Target, a Copia-like retrotransposon N-terminal domain-containing protein from Pentapetalae: MTNLAKLEFVALDIIGKNYLSWVLDAEIYLDGMSLVNTIKNDNKTSSQNKAKTIISLRRHLHKKLKIEYLTIKDPLFLWQNFKERYDHQRTVILSKACYD

Starting minibinder, 86 residues: SALMLMEWRREFRRVKRLHRNFKRDGRAELAAVIASGASEGEVQADRRSIRNFTHFFRRSLRKIRRTIRRLRRLVAAERAAAGLPQ

Folding the sequences together gives this model.
């Protein structure tokens, strides 16, 4: 992996004010690292790839969120929990529109 | 929905800027790799990595652009229902 494969993005804020920016950047990062399947429903990804993903996501969290989710080892669970926690009705509507 | 449209337009500009900065930094890294005397294989591996990330940036920008188009239609429909000018 070259230094250019590293994409830096801002840590997810505790109240989620930057959730939209964080989600978009995390998806690009995971795509670039060939890890995006670990956050997809019904994935068959390896434990190693899941571990790499959870480590990467945790690196980009506010310290209180790191503590709150300290024992979570499944990146899909973390990803969906953040969506439920920070994804407002307006964002849910937009997510459905994006799949059209 | 007007606030959501503004947020997504801001995100489009932010991601576009991030992509531009990534391309600039990628050109600089590639030049340094070549100057270091790296093999053709190493140079080509670096080019492929830069190209892969460029694909994912472009994919993200396309998704954002589609979301913005949808939001524009929703805002227009909301304004029409409320009797407001477009």
């Amino acid at each position: 992996m070259t230094n250019l494969a590293k994409l830096e993005f801002v840590a997810l804020d505790i109240i989620g004010k930057n959730y939209l920016s964080w989600v978009l950047d995390a998806e690009i990062y995971l795509d670039g690292m060939s890890l995006v399947n670990t956050i997809k429903n019904d994935n068959k990804t390896s434990s190693q790839n899941k571990a790499k993903t959870i480590i990467s996501l945790r690196r980009h969290l506010h310290k209180k969120l790191k503590i709150e989710y300290l024992t979570i080892k499944d990146p899909l669970f973390l990803w969906q929990n953040f969506k439920e926690r920070y994804d407002h009705q307006r964002t849910v509507i937009l997510s459905k529109a994006c799949y059209d | 929905s007007a606030l959501m449209l503004m947020e997504w337009r801001r995100e489009f500009r932010r991601v576009k800027r991030l992509h531009r900065n990534f391309k600039r930094d990628g050109r600089a890294e590639l030049a340094a790799v070549i100057a270091s005397g790296a093999s053709e294989g190493e140079v080509q591996a670096d080019r492929r990595s830069i190209r892969n990330f460029t694909h994912f940036f472009r994919r993200s920008l396309r998704k954002i652009r589609r979301t913005i188009r949808r939001l524009r239609r929703l805002v227009a429909a909301e304004r029409a229902a409320a009797g407001l000018p477009q």

The binder's two helices lie against a mostly helical site. The target offers hydrophobic Leu20, Leu24 and Ile28, a flat spot at Gly32, polar Ser21, acidic Asp25, Glu27 and Asp31, and its N-terminal segment. All structures and outcomes here are a model's predictions, plausible but untested by experiment. Each mutant is made from, and compared with, the best design so far, the template.

## Mutant 1

First comes R14K+E29H+F56N, predicted to bind far more loosely than the starting template. Binder Arg14 originally engages target Ser21 and Asp25, binder Glu29 hydrogen-bonds to the target's Asn3 backbone, and binder Phe56 covers target Asp31 and Gly32. The mutant cannot be placed reliably, so no single loss can be blamed.

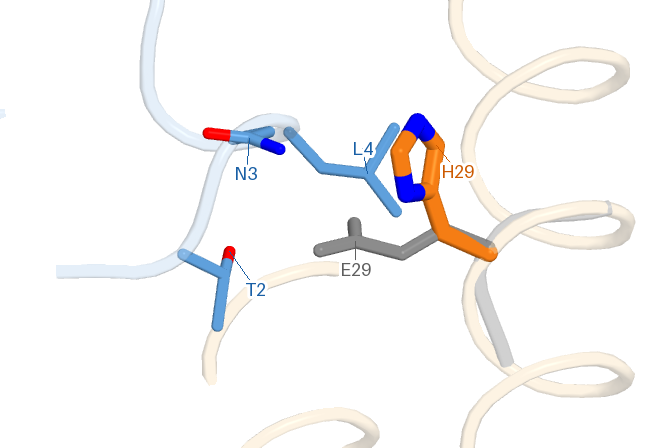
E29H overlaid on the template's pose near target Thr2, Asn3 and Leu4, with the old side chain gray, the new orange and target residues blue. Dashes in these pictures mark polar contacts in a single prediction; the description keeps to bonds found in a majority of the models.

## Mutant 2

As for E11M+F56Y, predicted binding is much weaker, with no dependable docking. In the template, binder Glu11 lies against target Leu20 and Leu24 and hydrogen-bonds to Ser21. Methionine would replace that bond poorly, though the tyrosine may share the blame.

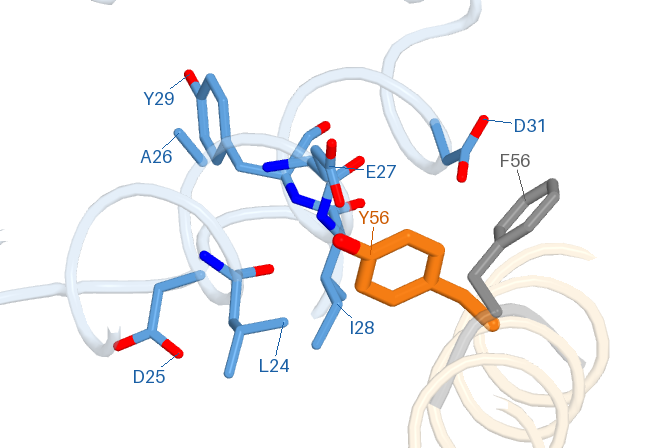
F56Y overlaid on the template's pose, near target Glu27, Ile28 and Asp31.

## Mutant 3

Swap in R14K+F53Y and the binder ends up far weaker in the model, its position uncertain. Lysine keeps the charge of binder Arg14 but may not span target Ser21 and Asp25 as a guanidinium can. The binder's Phe53, resting on target Gly32, may also lack room for a hydroxyl.

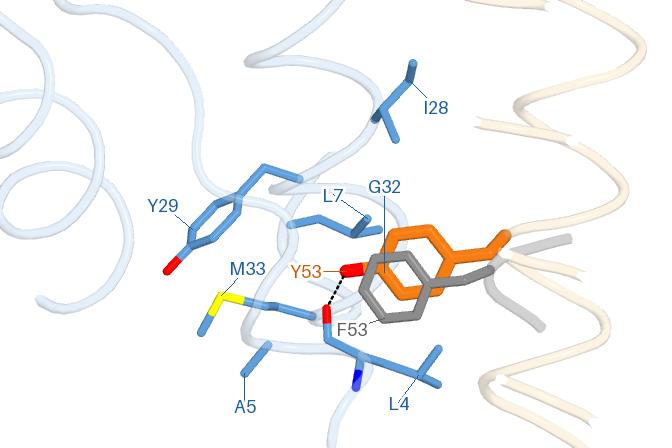
F53Y among target Ile28, Tyr29, Gly32 and Met33.

## Mutant 4

Consider W8Y+F57Y, which improves predicted binding and becomes the template. Binder residue 8 keeps target Leu20 and trades Leu24 for Arg90, while binder Tyr57 stays on target Ile28. The binder's Phe22 also picks up target Leu7. That added hydrophobic contact may help, but neither change can be credited alone.

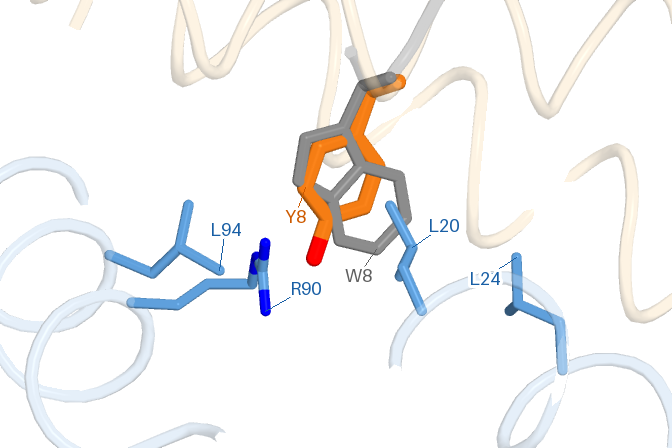
W8Y with target Leu20, Leu24, Arg90 and Leu94.

## Mutant 5

For S49I+F53L, the computed result is a large loss of binding. The template's Ser49 touches target Met1, and its Phe53 reaches target Leu7, Ile28 and Gly32. Leucine may cover that surface less well than a ring, but no trustworthy complex emerges to check.

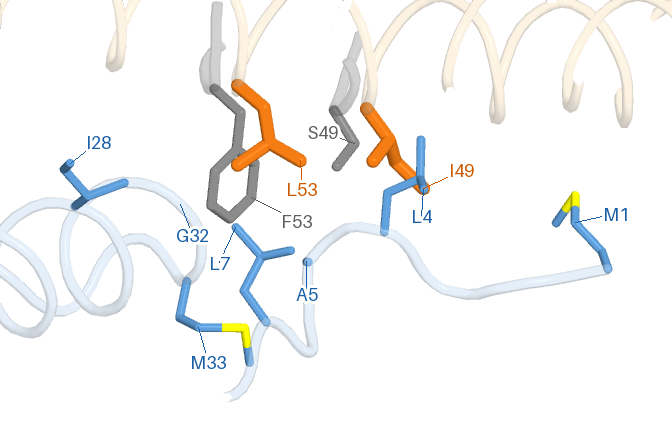
F53L and S49I near target Met1, Leu7, Ile28 and Gly32.

## Mutant 6

Next is M4R+R70M, a looser binder than the template by prediction. Binder residue 4 leaves target Arg90, Ile93 and Leu94 for Gln89 and a salt bridge with Asp87, and binder residue 70 moves from target Cys98 to Tyr99. The binder shifts, losing further contacts with target Arg90 and Leu7, which the new bridge apparently cannot repay.

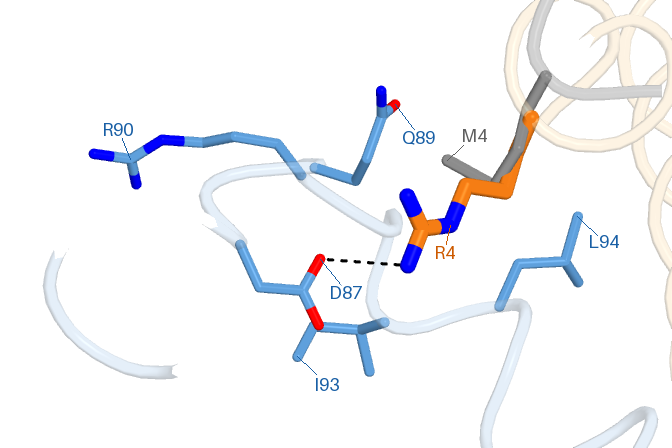
M4R with target Asp87, Gln89, Arg90, Ile93 and Leu94.

## Mutant 7

With L18A+T54V, the binder is expected to hold much more tightly, and both changes carry forward. Binder Leu18 only grazes target Asp25, whereas the alanine meets target Glu8; binder residue 54 has no persistent contact before or after. The binder's Tyr8 gains a hydrogen bond to target Arg90 as its Glu7 loses a salt bridge there, and its Asp25 and Phe53 reach target Lys6 and Met33, respectively. The benefit may be indirect, as these contacts hardly explain its size.

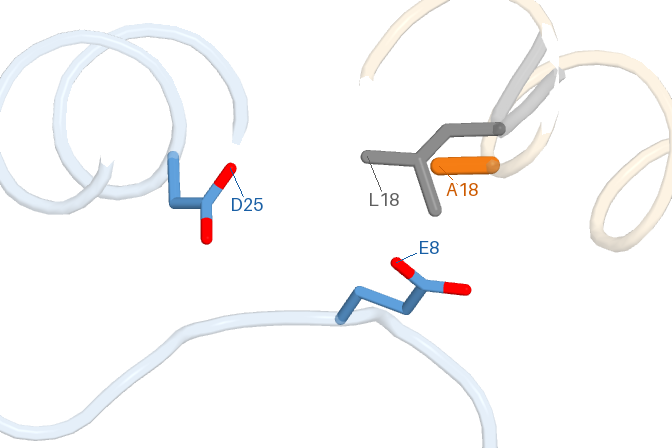
L18A with target Glu8 and Asp25.

## Mutant 8

Put in S1A+Y57I and predicted binding falls sharply, leaving no credible pose. Binder Ser1 merely brushes target Ile93, while binder Tyr57 lies on target Leu7 and Ile28, so the lost ring is the likelier cause.

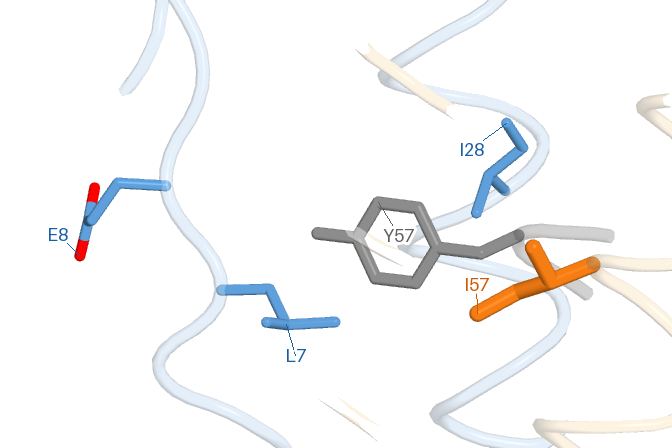
Y57I beside target Leu7, Glu8 and Ile28.

## Mutant 9

Take E11K+S49Q, which greatly worsens modelled binding and leaves the docking unresolved. The template's Glu11 and Ser49 hydrogen-bond to target Ser21 and Thr2, respectively. Lysine reverses the charge and cannot accept a hydrogen bond, a plausible problem beside that target serine.

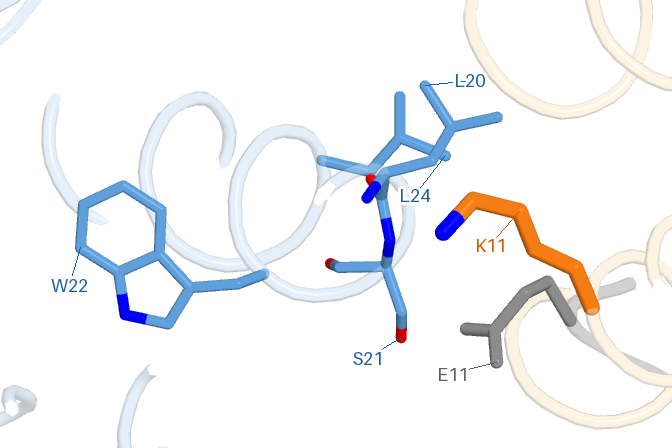
E11K near target Leu20, Ser21 and Leu24.

## Mutant 10

Predicted binding for Y8W+A18L+F56A shows a gain, making this the template. Binder Trp8 spans target Leu20, Leu24 and Gln89, giving up Arg90. Binder Ala56 keeps target Asp31 but not Gly32, and binder Leu18 again just skims target Asp25. The pose shifts: the binder's Met4 moves to target Gln89, and its Phe22 and Asp25 settle on target Leu4. Two changes undo parts of earlier gains, so their value may depend on context; perhaps the small alanine lets the helices reseat.

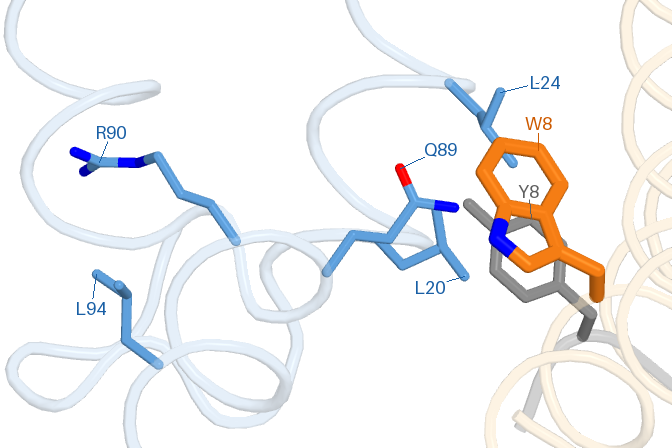
Y8W with target Leu20, Leu24, Gln89 and Arg90.

## Mutant 11

Here the mutant is E7I+W8Y+K63Y, computed to bind about as tightly as the template, which stays. Binder residue 7 remains marginal, and Tyr8 keeps only target Leu20. Binder residue 63 exchanges a salt bridge with target Glu27 for contact with Leu24. These effects may be small or may cancel.

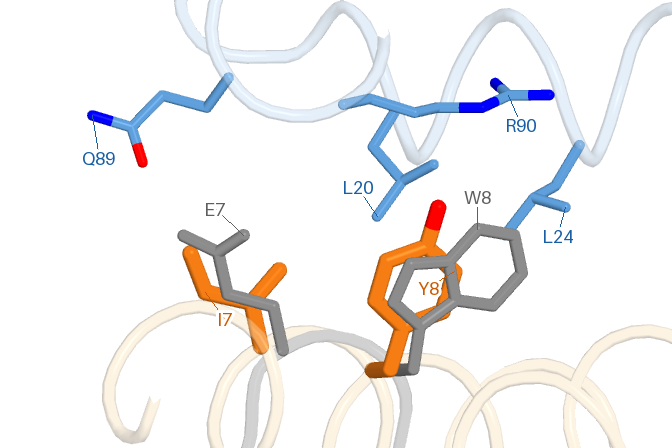
W8Y and E7I near target Leu20, Leu24 and Gln89.

## Mutant 12

As for E11W+F22I+S60I, predicted binding is far looser. Binder Ile22 retains target Leu4, and binder Ile60 adds target Leu24 and Glu27 to Ile28. Binder Trp11 keeps its neighbours but loses the hydrogen bond to target Ser21, and binder Arg14 lets go of that serine too. Extra packing seems a poor substitute for this polar anchor.

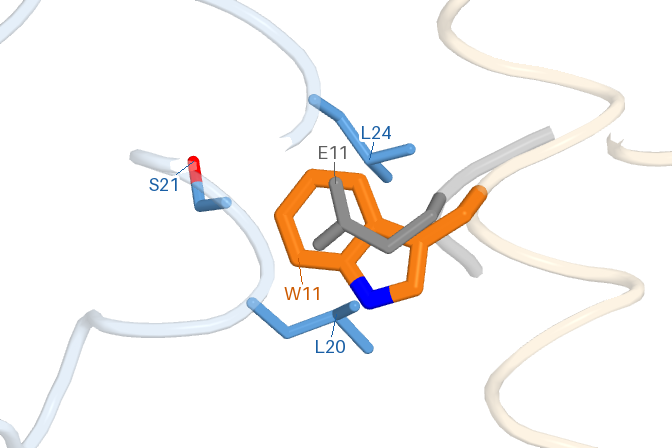
E11W against target Leu20, Ser21 and Leu24.

## Mutant 13

Swap in W8Y+F12Y and modelled binding ends up about level, so the template stands. Binder Tyr8 loses target Leu24 but keeps Leu20 and hydrogen-bonds to Gln89, perhaps an even trade. Neither ring at binder position 12 engages the target consistently.

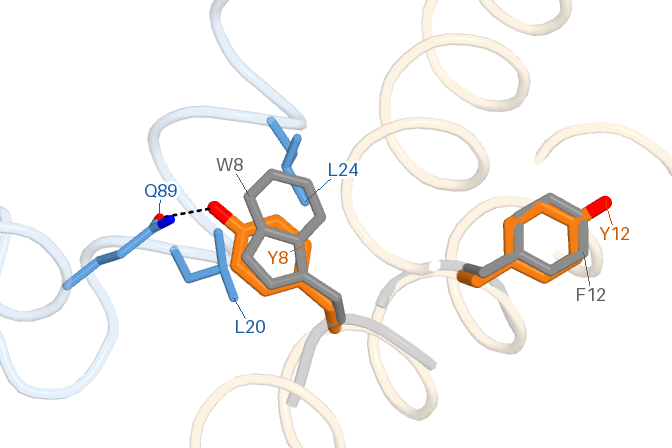
W8Y and F12Y with target Leu20, Leu24 and Gln89.

## Mutant 14

Consider V15M+S49W+I64F, which worsens predicted binding. Binder Met15 reaches target Leu24 and Ile28, and binder Phe64 stays on that leucine. Binder Trp49 gives up the serine's bond to the target's Thr2 backbone and lies on Asn3 and Leu4. The binder shifts, possibly from the added bulk: its Trp8 loses target Leu24, its Phe22 target Leu4, and its Arg14 the bond to target Ser21.

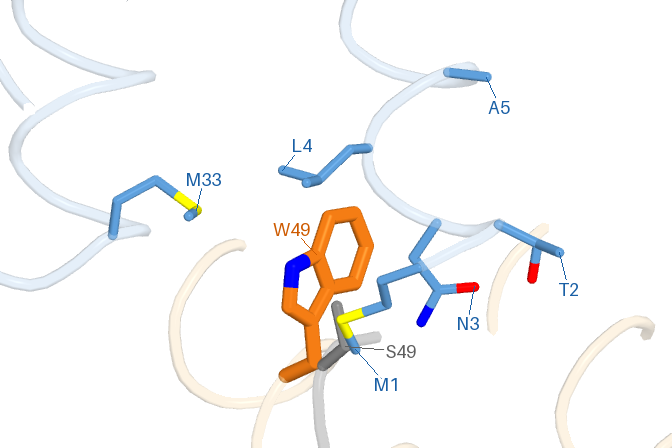
S49W beside target Met1, Thr2, Asn3 and Leu4.

## Mutant 15

For E29N+S60D, computed binding shows a loss. Binder Glu29 hydrogen-bonds to target Thr2 and the backbone of Asn3 and Leu4, whereas the shorter asparagine scarcely reaches target Met1. Binder Asp60 still touches target Ile28 but brings negative charge close to Glu27. Either could account for the decline.

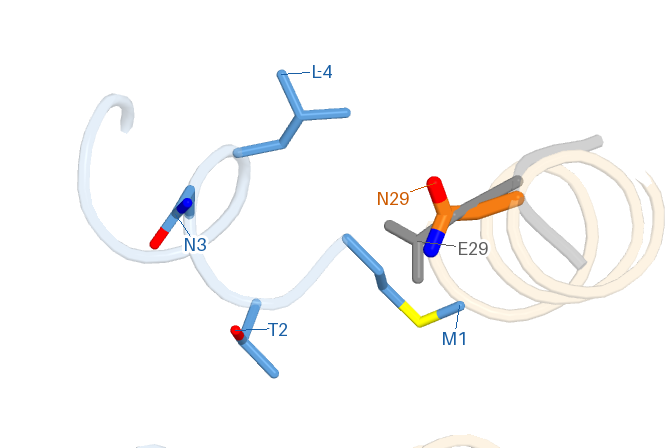
E29N near target Met1, Thr2, Asn3 and Leu4.

## Mutant 16

Now it is F53W+Y57R+K63L, predicted to be a looser binder. Binder Trp53 exchanges target Ala5 for Leu7, binder Arg57 stays on target Ile28, and binder Leu63 forfeits the salt bridge to target Glu27. Hydrogen bonds to the target's Thr2 and Asn3 backbone also disappear, suggesting a disturbed grip on the N-terminus.

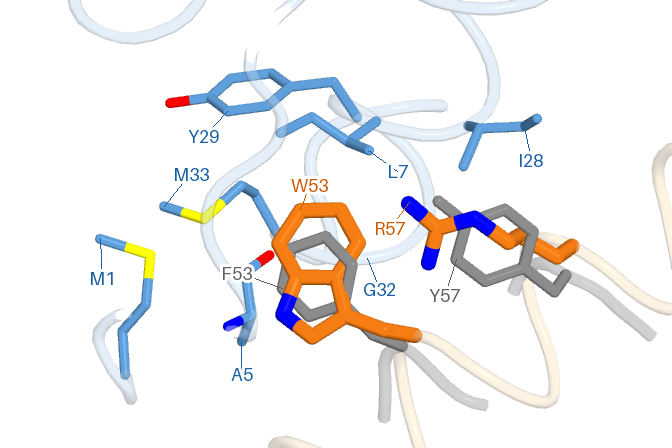
F53W and Y57R among target Ala5, Leu7, Ile28, Gly32 and Met33.

## Mutant 17

With W8F+S49Q, expected binding is much like the template's, and neither change is kept. Binder Phe8 holds only target Leu20, and binder Gln49 moves to target Leu4. The shifted binder loses backbone bonds at target Thr2 and Asn3, perhaps offset by new contacts with target Ile93 and Leu7. Tolerance of S49Q here points to E11K as the trouble in mutant 9.

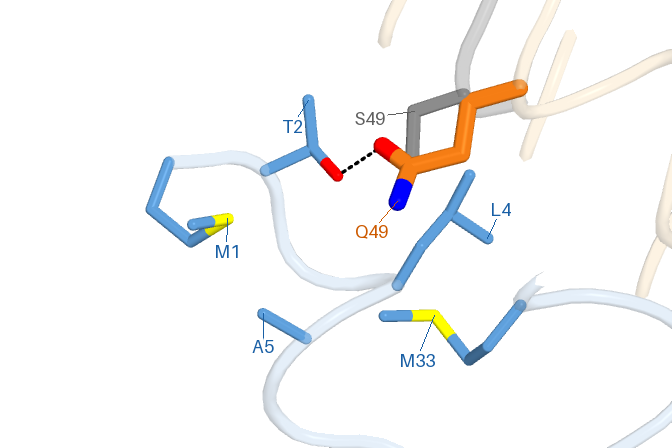
S49Q near target Met1, Thr2 and Leu4.

## What the target wants

The best design is mutant 10, which carries T54V+F56A+F57Y relative to the start and is predicted to bind far better.

Its sequence: SALMLMEWRREFRRVKRLHRNFKRDGRAELAAVIASGASEGEVQADRRSIRNFVHAYRRSLRKIRRTIRRLRRLVAAERAAAGLPQ

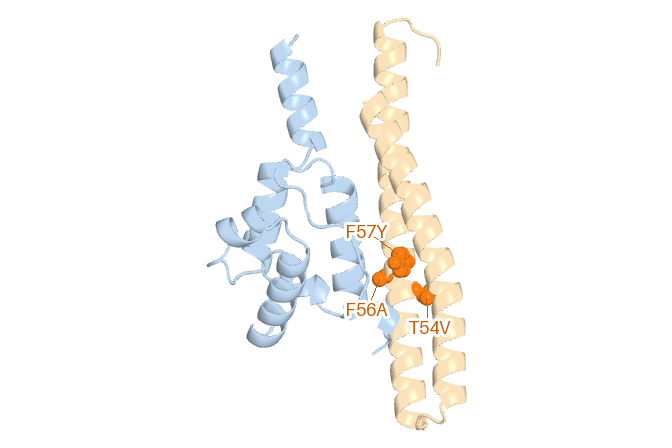
The final complex, with the target pale blue, the binder pale orange and side chains that differ from the start as orange spheres.

The predictions favor polar anchors around a hydrophobic centre. On the binder's first helix, Glu11 and Arg14 hold target Ser21, the arginine also pairing with target Asp25, while binder Glu29 grips the target's N-terminal backbone. Binder position 8 suits an aromatic ring over target Leu20, whether tryptophan, tyrosine or phenylalanine.

On the second helix, they favor Phe53 over target Gly32 and Met33, and binder Tyr57 on target Ile28. Alanine suffices at binder position 56, and the binder's Arg59 and Lys63 complement target Asp31 and Glu27, though the lysine appears replaceable.

Since changes always come in groups, the cautions are inferences: avoid replacing binder Glu11, Arg14, Glu29 or Phe53, removing the ring at 57, putting large hydrophobic residues at 49, or placing an acid beside target Glu27.